# Exploring an antibody interface with a ferritin/DPS domain protein

The starting design is an antibody Fv that sits across a helix and the neighbouring loop of its target, a ferritin/DPS domain-containing protein from Alphaproteobacteria. All structures and binding outcomes here are computed; none is measured.

Target: MKNAAINGLSQCLAETYTLYLNTQKCHWNVEGPDFPALHLMFEKQYEILADYADVLAERIRGLGAYAPGSFKEFEDLSNVPQVEELGIPSEKMIKILLSGYDILIDSMQKTMKVAEKMTDVGTADILLGQIEQHQKTIWMLKSTLKDPT

Starting design: VH: EVQLVESGGGLVQPGGSLRLSCVASGLTLSDYTMSWVRQAPGKGLEWVSAIRGKGGRTYYSDSVKGRFTISRDSSMNTLYLQMDSLRVEDTAVYFCAREGDDDDDDSDDYSVYFEYWGQGTLVTVSS VL: QSVVTQPPSVSAAPGQKVTISCSGGSFNIKYFDVSWYQQLPGTAPKLLIYDNNKRPSGIPDRFSGSKSGTSATLDITGLQTGDEADYYCGTDEPNSYGIVFGGGTKLTVL

Computed backbone of the complex, before any changes:
């Protein structure tokens, strides 16, 4: 149970960091008529992800475990796929990021269930707050798409 | 009337090279994203490569990356697929396909579907 | 994740309805548009449905598509013997440029 919560938090950290790097790559490489808006939006979004990674890592430390913190560890733990190519159309970038947020939220919801069973209110509260912000981010990304369906 | 006609298929040994051509009529290739899609005998469809209309940016599936090169010649209205270092698993019918027009925007719209298909050309890679 | 699954076969009598499913992981199909293709024996694929539910000109309305969550369906009503074919769904690769096709569904009209 305690190891399951730490393992879940470590997966959430890896996925948060992968999504951070993906969003930052999109920020650097986005092209087209929507560049000014997307460049700024992606920057704000990866700044949130960076802050959230720190919160997750420190919670792992607070539970008495070491936090993962290398590219190899994050690659091994994350179910969020890395952005593979340069020059991806901006609409595709947004869809890729949306998919990544869904994976992260699923991991967070599973980890929150484990924390609740352990009466770990601190971990559950952190994850709930991050899920709510990520749902807001999903709304903003969806609102940017021309044809989300 | 849009027509896509592939040619250049044939029998080749593993490690060999082959160049496929797709001659288009009824459309200007450089206005559209063009793809190669292949189908191994008795198997399903597999996307291989694409070249975007504007800018000519190219994309490859992982299975062919580094071995295949997509290109076009706008004066001949012809799409090419240069296939190097061929393997037995590259044996397939190769189709030339045009991505659909995402209504009225050609820059940042992304909806990958294939509105027009050629009839295919068979590539057999065998000792 | 980049798995797109179709049933390997479906069948029904002439005049009946069939439904062909196309499903993937949560990120493959939920946010990406689905297209459907008919491949008659010995021919090239033909587009039936694009953008989840739109028909190109010349495709009869007895072919319809829909998408809900991580699943998409092609419905074919008023089945005809000429509808015997392989049917493929296609959707975007989740993290790179490209399309991923389902494994195909063989429709038999009995």
């Amino acid at each position: 149970m305690k190891n399951a919560a730490i393992n879940g938090l470590s997966q959430c950290l890896a996925e948060t960091y992968t999504l951070y790097l993906n969003t930052q790559k999109c920020h650097w490489n986005v092209e087209g008529p929507d560049f000014p808006a997307l460049h700024l939006m992606f920057e704000k979004q990866y700044e949130i992800l960076a802050d959230y990674a720190d919160v997750l890592a420190e919670r792992i430390r607070g539970l008495g475990a070491y936090a993962p913190g290398s590219f190899k560890e994050f690659e091994d733990l994350s179910n969020v796929p890395q952005v593979e190519e340069l020059g991806i159309p901006s609409e595709k970038m947004i869809k890729i990021l949306l998919s990544g947020y869904d994976i992260l939220i699923d991991s967070m919801q599973k980890t929150m269930k484990v924390a609740e069973k352990m009466t770990d209110v601190g971990t559950a509260d952190i994850l709930l707050g991050q899920i709510e912000q990520h749902q807001k981010t999903i709304w903003m990304l969806k609102s940017t798409l021309k044809d989300p369906t | 009337e849009v027509q896509l006609v592939e040619s250049g298929g044939g029998l080749v040994q593993p490690g060999g090279s082959l160049r496929l051509s797709c001659v288009a009529s009824g459309l200007t290739l450089s206005d559209y994203t063009m793809s190669w899609v292949r189908q191994a005998p008795g198997k399903g469809l597999e996307w291989v490569s694409a070249i975007r209309g504007k800018g000519g940016r190219t994309y490859y599936s992982d299975s062919v990356k580094g071995r295949f090169t997509i290109s076009r010649d706008s004066s001949m209205n012809t799409l090419y697929l240069q296939m190097d270092s061929l393997r037995v698993e590259d044996t397939a019918v190769y189709f030339c396909a045009r991505e659909g027009d995402d209504d009225d925007d050609d820059s940042d719209d992304y909806s990958v579907y294939f509105e027009y298909w050629g009839q295919g050309t068979l590539v057999t890679v065998s000792s | 994740q980049s798995v797109v699954t179709q049933p390997p076969s479906v069948s029904a009598a002439p005049g009946q309805k069939v439904t062909i499913s196309c499903s993937g992981g949560s990120f493959n199909i939920k946010y990406f548009d689905v297209s459907w293709y008919q491949q008659l024996p010995g021919t090239a694929p033909k587009l039936l449905i694009y953008d989840n539910n739109k028909r190109p000109s010349g495709i009869p309305d007895r072919f319809s598509g829909s998408k809900s969550g991580t699943s998409a369906t092609l419905d074919i009503t008023g089945l005809q013997t000429g509808d015997e074919a392989d049917y493929y769904c296609g959707t975007d690769e989740p993290n790179s440029y490209g399309i991923v096709f389902g494994g195909g569904t063989k429709l038999t009209v009995l």

H: and L: mark the binder's heavy and light chains, numbered sequentially, and target residues have no prefix. Along the helix, L:F27, L:Y31 and L:F32 rest on residues from K92 to I103, and L:K30 pairs with D102. H:Y110 lies against P89, E91 and K92, while L:N95 and L:Y97 meet the loop at E84 and E85. Each trial modifies the parent, meaning the best design so far.

## Trial 1: H:R57→L

Is this replacement predicted to make the binder less effective?

Result: No, more effective, and it enters the parent. Arginine rests on G87, whereas leucine only grazes L86 and G87. The pose shifts, and H:Y59 moves its hydrogen bond from the backbone of G87 to that of L86, so the gain may come from repositioning.

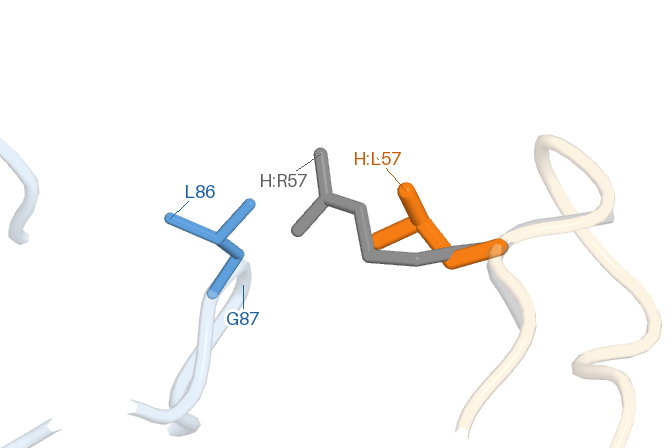
H:R57→L near L86 and G87, with the old binder overlaid on the new pose (old side chain gray, new orange, target blue). Here and below, any dashes link polar atoms that lie close in one sampled model; a bond that most other predictions lack is treated as absent in the text.

## Trial 2: H:L57→V + L:F27→Y + L:S96→G

In your view, do these replacements make the modelled binder stick better?

Result: No, predicted binding worsens. The shorter valine loses touch with L86 and G87, and tyrosine gives up phenylalanine's packing on I103. Glycine retains the backbone hydrogen bond to K92. Lost packing may contribute, but no replacement can yet be singled out.

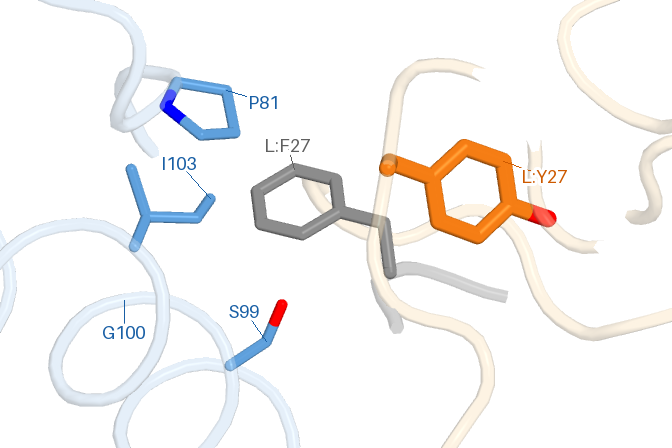
L:F27→Y near P81, S99 and I103.

## Trial 3: L:S96→G

Would you keep this replacement on its own, or drop it?

Result: Drop it; predicted binding suffers. The backbone bond to K92 survives and L:D33 gains a salt bridge with K95, so the contacts do not explain the decline. Glycine may make the binder's loop too flexible.

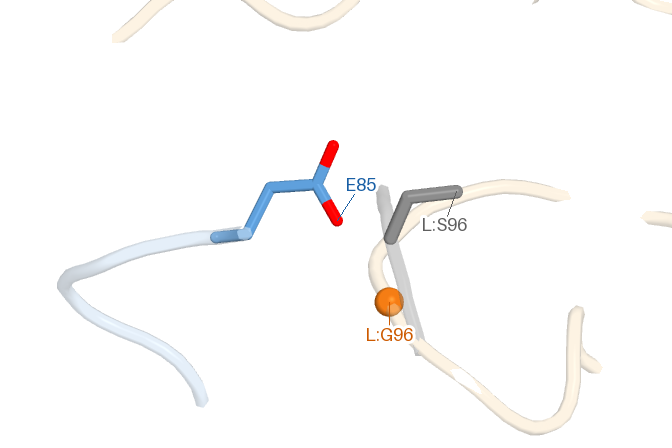
L:S96→G beside E85.

## Trial 4: H:D106→K + H:Y110→R + L:F27→M + L:Y97→H

Should we expect this set to render the binder less effective?

Result: Yes, the prediction is less effective binding. H:Y110 packs against P89, E91 and K92 and bonds to E91 through its backbone, but arginine merely brushes P89. That loss may outweigh methionine's reach beyond I103 to S99 and D102. Histidine preserves the E85 contacts, and H:106 has no steady partner either way.

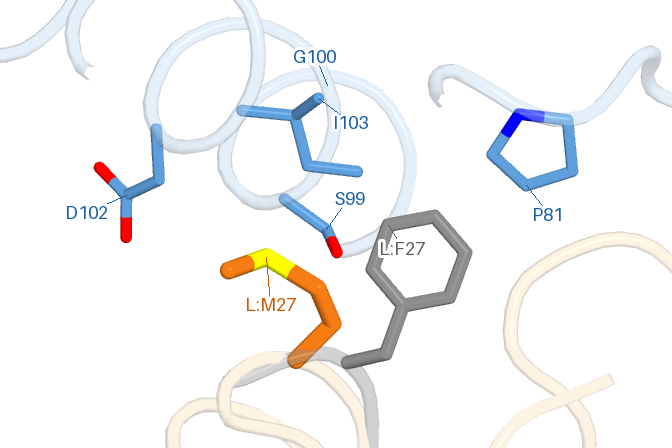
L:F27→M near S99, D102 and I103.

## Trial 5: H:Y59→N + H:Y110→A + L:K30→Y + L:Y31→Q

Do you think this combination improves the predicted grip?

Result: No, predicted binding is far worse, and the binder cannot be placed reliably. The replacements remove side chains that bond to the L86 backbone, cover P89, E91 and K92, and hold D102. Several supports probably fail together.

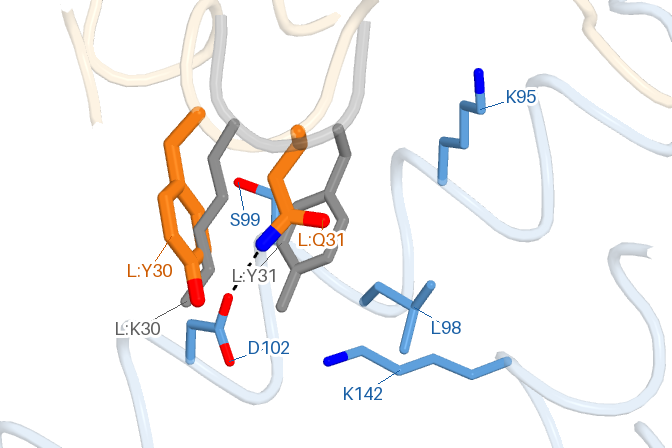
L:Y31→Q + L:K30→Y near K95, L98, D102 and K142.

## Trial 6: H:D108→Y

Is this variant one to keep or to drop?

Result: Drop it; computed binding suffers greatly. Aspartate only skims E91, yet tyrosine leaves no dependable pose. So faint a contact cannot explain the loss, though a bulky ring might disturb the loop carrying H:Y110.

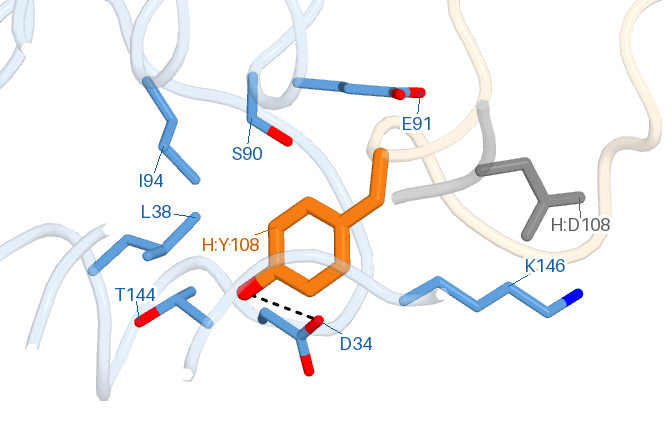
H:D108→Y near D34, E91 and K146.

## Trial 7: H:S107→G + L:Y31→R + L:N95→R + L:Y97→R

Does this group weaken the modelled binding?

Result: Yes, it is predicted to be far weaker, with no trustworthy pose. In the parent, H:S107 has no steady contact, L:Y31 lies on the helix, and L:N95 and L:Y97 hold E84 and E85. Adding positive charge near these acidic residues apparently cannot make up for what is removed.

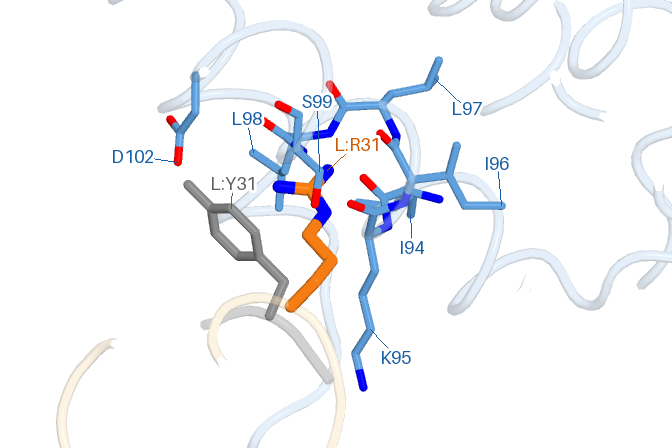
L:Y31→R overlaid on the parent's pose near K95, L98, S99 and D102.

## Trial 8: H:D109→S + L:N95→K + L:S96→V + L:Y97→E

What is your guess: does this variant stick better?

Result: No, predicted binding declines. The pose shifts, and the replaced positions lose their backbone hydrogen bonds to E91, E84, K92 and E85, respectively. Lysine only grazes E85, and the new glutamate may be repelled by the target's acidic loop.

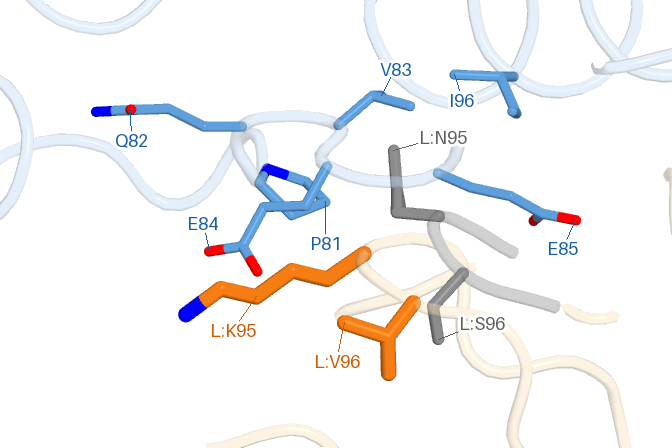
L:N95→K + L:S96→V beside the target loop from P81 to E85.

## Trial 9: H:D105→Q + H:D106→K + L:S26→D

Would you carry these replacements forward or drop them?

Result: Drop them; modelled binding suffers. Neither heavy-chain position has a steady target contact before or after. L:S26 lightly touches S99 and D102, while aspartate does not, possibly because D102 repels it. The contacts offer little further explanation.

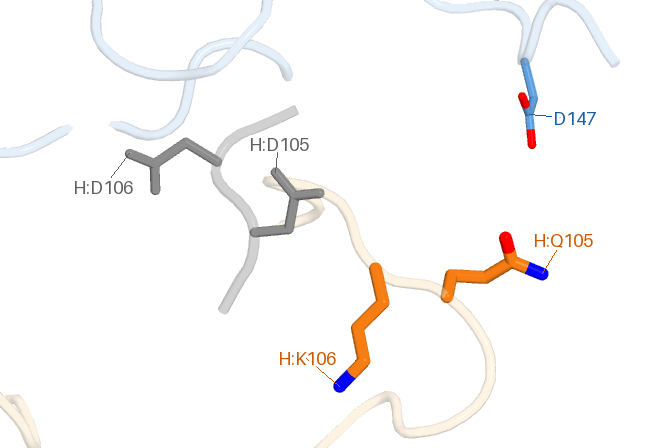
H:D106→K + H:D105→Q near D147, with the old binder overlaid on the new pose.

## Trial 10: L:Y31→V + L:F32→Y + L:N95→G + L:Y97→G

Is the binder expected to be less effective with this set?

Result: Yes, far less effective by prediction, and its pose is uncertain. Valine cannot reproduce L:Y31's side-chain hydrogen bonding near D102 or its broad ring surface. However, the residues meeting K92, K95, E84 and E85 also change, so the cause is not isolated.

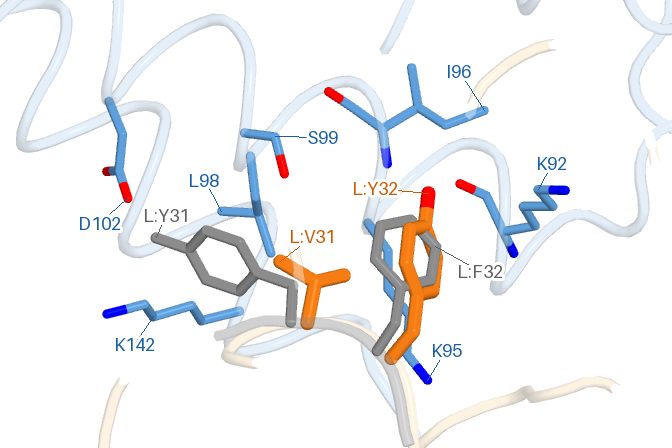
L:Y31→V + L:F32→Y overlaid on the parent's pose near K92, K95, L98 and D102.

## Trial 11: L:Y31→S

Would you say this single replacement helps the binder stick?

Result: No, predicted binding becomes far worse, with no reliable pose. Tyrosine lies against K95, L98, S99, D102 and K142 and hydrogen-bonds to D102. Serine also has a hydroxyl, which suggests that the ring's reach and packing are what it lacks.

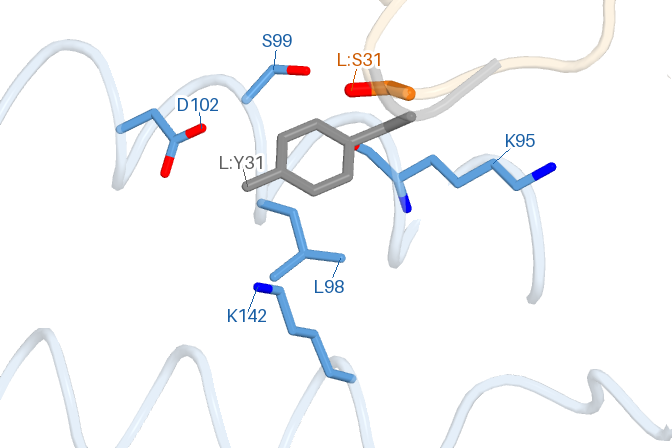
L:Y31→S overlaid on the parent's pose near K95, L98, S99, D102 and K142.

## Trial 12: H:L57→Y + L:N28→I + L:N95→R + L:Y97→G

Should this combination stay or go?

Result: Keep it; predicted binding improves greatly, and it becomes the parent. L:N95 rests on P81 and Q82 and bonds to the E84 backbone. Arginine keeps that bond, adds one to the E85 backbone, and forms salt bridges with E75 and E84, complementing this acidic patch.

Glycine surrenders L:Y97's hold on E85, perhaps making room for the new arrangement. H:Y57 packs against L86, which leucine only grazes, and L:28 still has no steady contact. No replacement earns sole credit: L:N95→R and L:Y97→G each also appear in a poorly faring variant that lacks L:Y31.

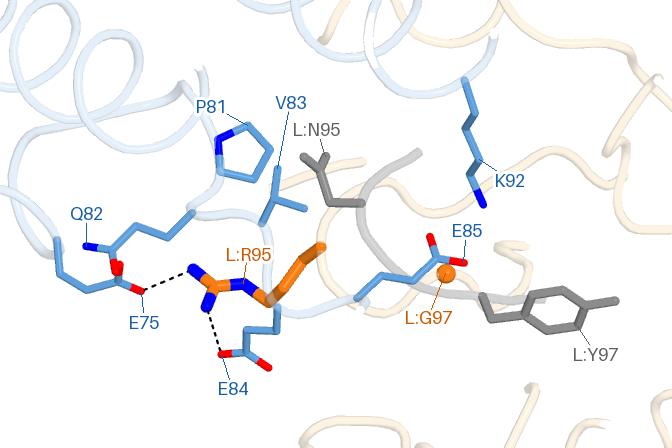
L:N95→R + L:Y97→G near E75, E84, E85 and K92.

## Trial 13: H:S107→G + H:Y110→F + L:D92→T

Do these replacements reduce the binder's predicted effectiveness?

Result: No, it is predicted to be more effective, and all three enter the parent. H:Y110 by now packs only on P89, whereas phenylalanine lies against E91, K92 and K95, whose hydrocarbon stems may suit a nonpolar ring. Glycine newly brushes E91. Threonine forfeits L:D92's salt bridge with K92, a loss this combination tolerates.

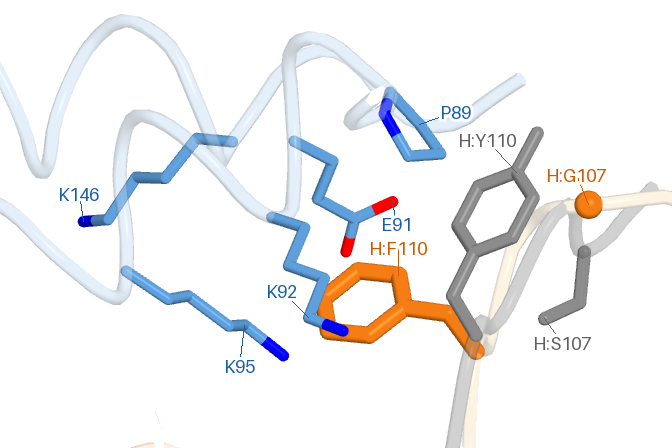
H:Y110→F + H:S107→G near P89, E91, K92 and K95.

## Trial 14: H:D106→Q + L:F27→A + L:Y31→K + L:F32→Y

How do you see this set: does it tighten the modelled binding?

Result: No, predicted binding is far worse, and no convincing pose emerges. H:D106 has no steady partner, but the parent's light-chain rings cover the helix from K92 to D106. Disrupting that aromatic surface is the likeliest cause.

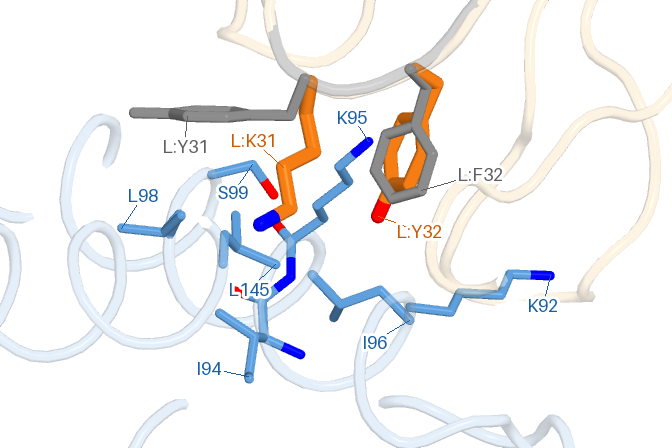
L:Y31→K + L:F32→Y overlaid on the parent's pose near K92, K95, I96 and L98.

## Trial 15: L:G97→H

Would you keep this replacement or drop it?

Result: Drop it; predicted binding suffers greatly. Glycine scarcely meets E85 and K92, while histidine packs against E85 and hydrogen-bonds to it. These added contacts do not explain the decline. With L:R95 present, the binder's loop may need glycine's small size or backbone freedom.

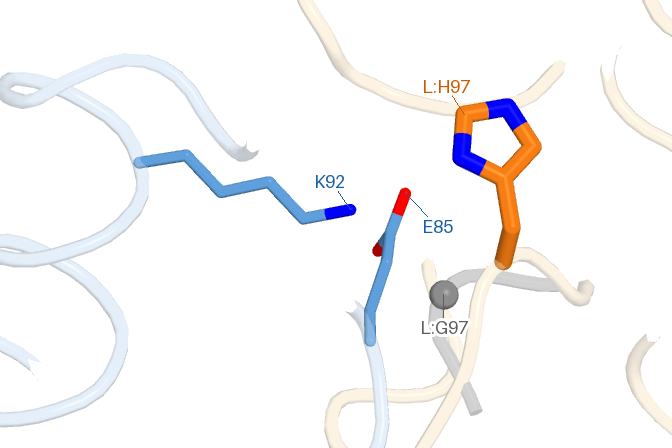
L:G97→H near E85 and K92.

## The final design and what the target wants

The best design comes from trial 13 and is predicted to bind far better than the start. It carries H:R57→Y + H:S107→G + H:Y110→F + L:N28→I + L:D92→T + L:N95→R + L:Y97→G.

Final design: VH: EVQLVESGGGLVQPGGSLRLSCVASGLTLSDYTMSWVRQAPGKGLEWVSAIRGKGGYTYYSDSVKGRFTISRDSSMNTLYLQMDSLRVEDTAVYFCAREGDDDDDDGDDFSVYFEYWGQGTLVTVSS VL: QSVVTQPPSVSAAPGQKVTISCSGGSFIIKYFDVSWYQQLPGTAPKLLIYDNNKRPSGIPDRFSGSKSGTSATLDITGLQTGDEADYYCGTTEPRSGGIVFGGGTKLTVL

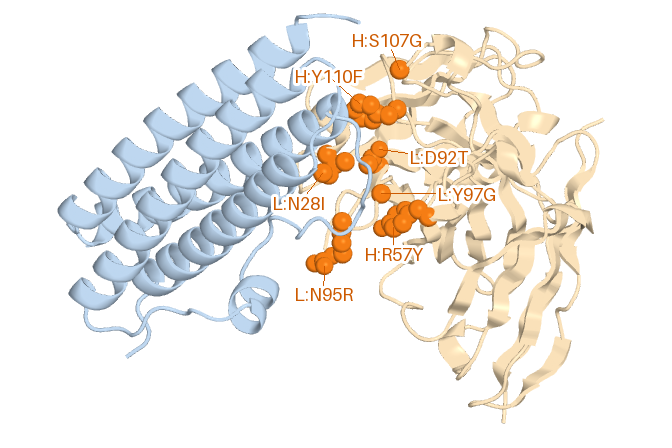
The final complex, with the target pale blue, the binder pale orange and side chains that differ from the start as orange spheres.

Along the target helix, the predictions favor aromatic side chains. The evidence is clearest for L:Y31, which is accompanied by L:F27, L:F32 and H:F110, with positive L:K30 facing D102. At the acidic loop, they favor a combination of positive L:R95 toward E75 and E84, small L:G97, and aromatic H:Y57 against L86.

They disfavor losing the L:Y31 ring, glycine at L:96, tyrosine at H:108, and histidine at L:97 alongside L:R95. Extra contacts or complementary charges alone do not ensure better predicted binding.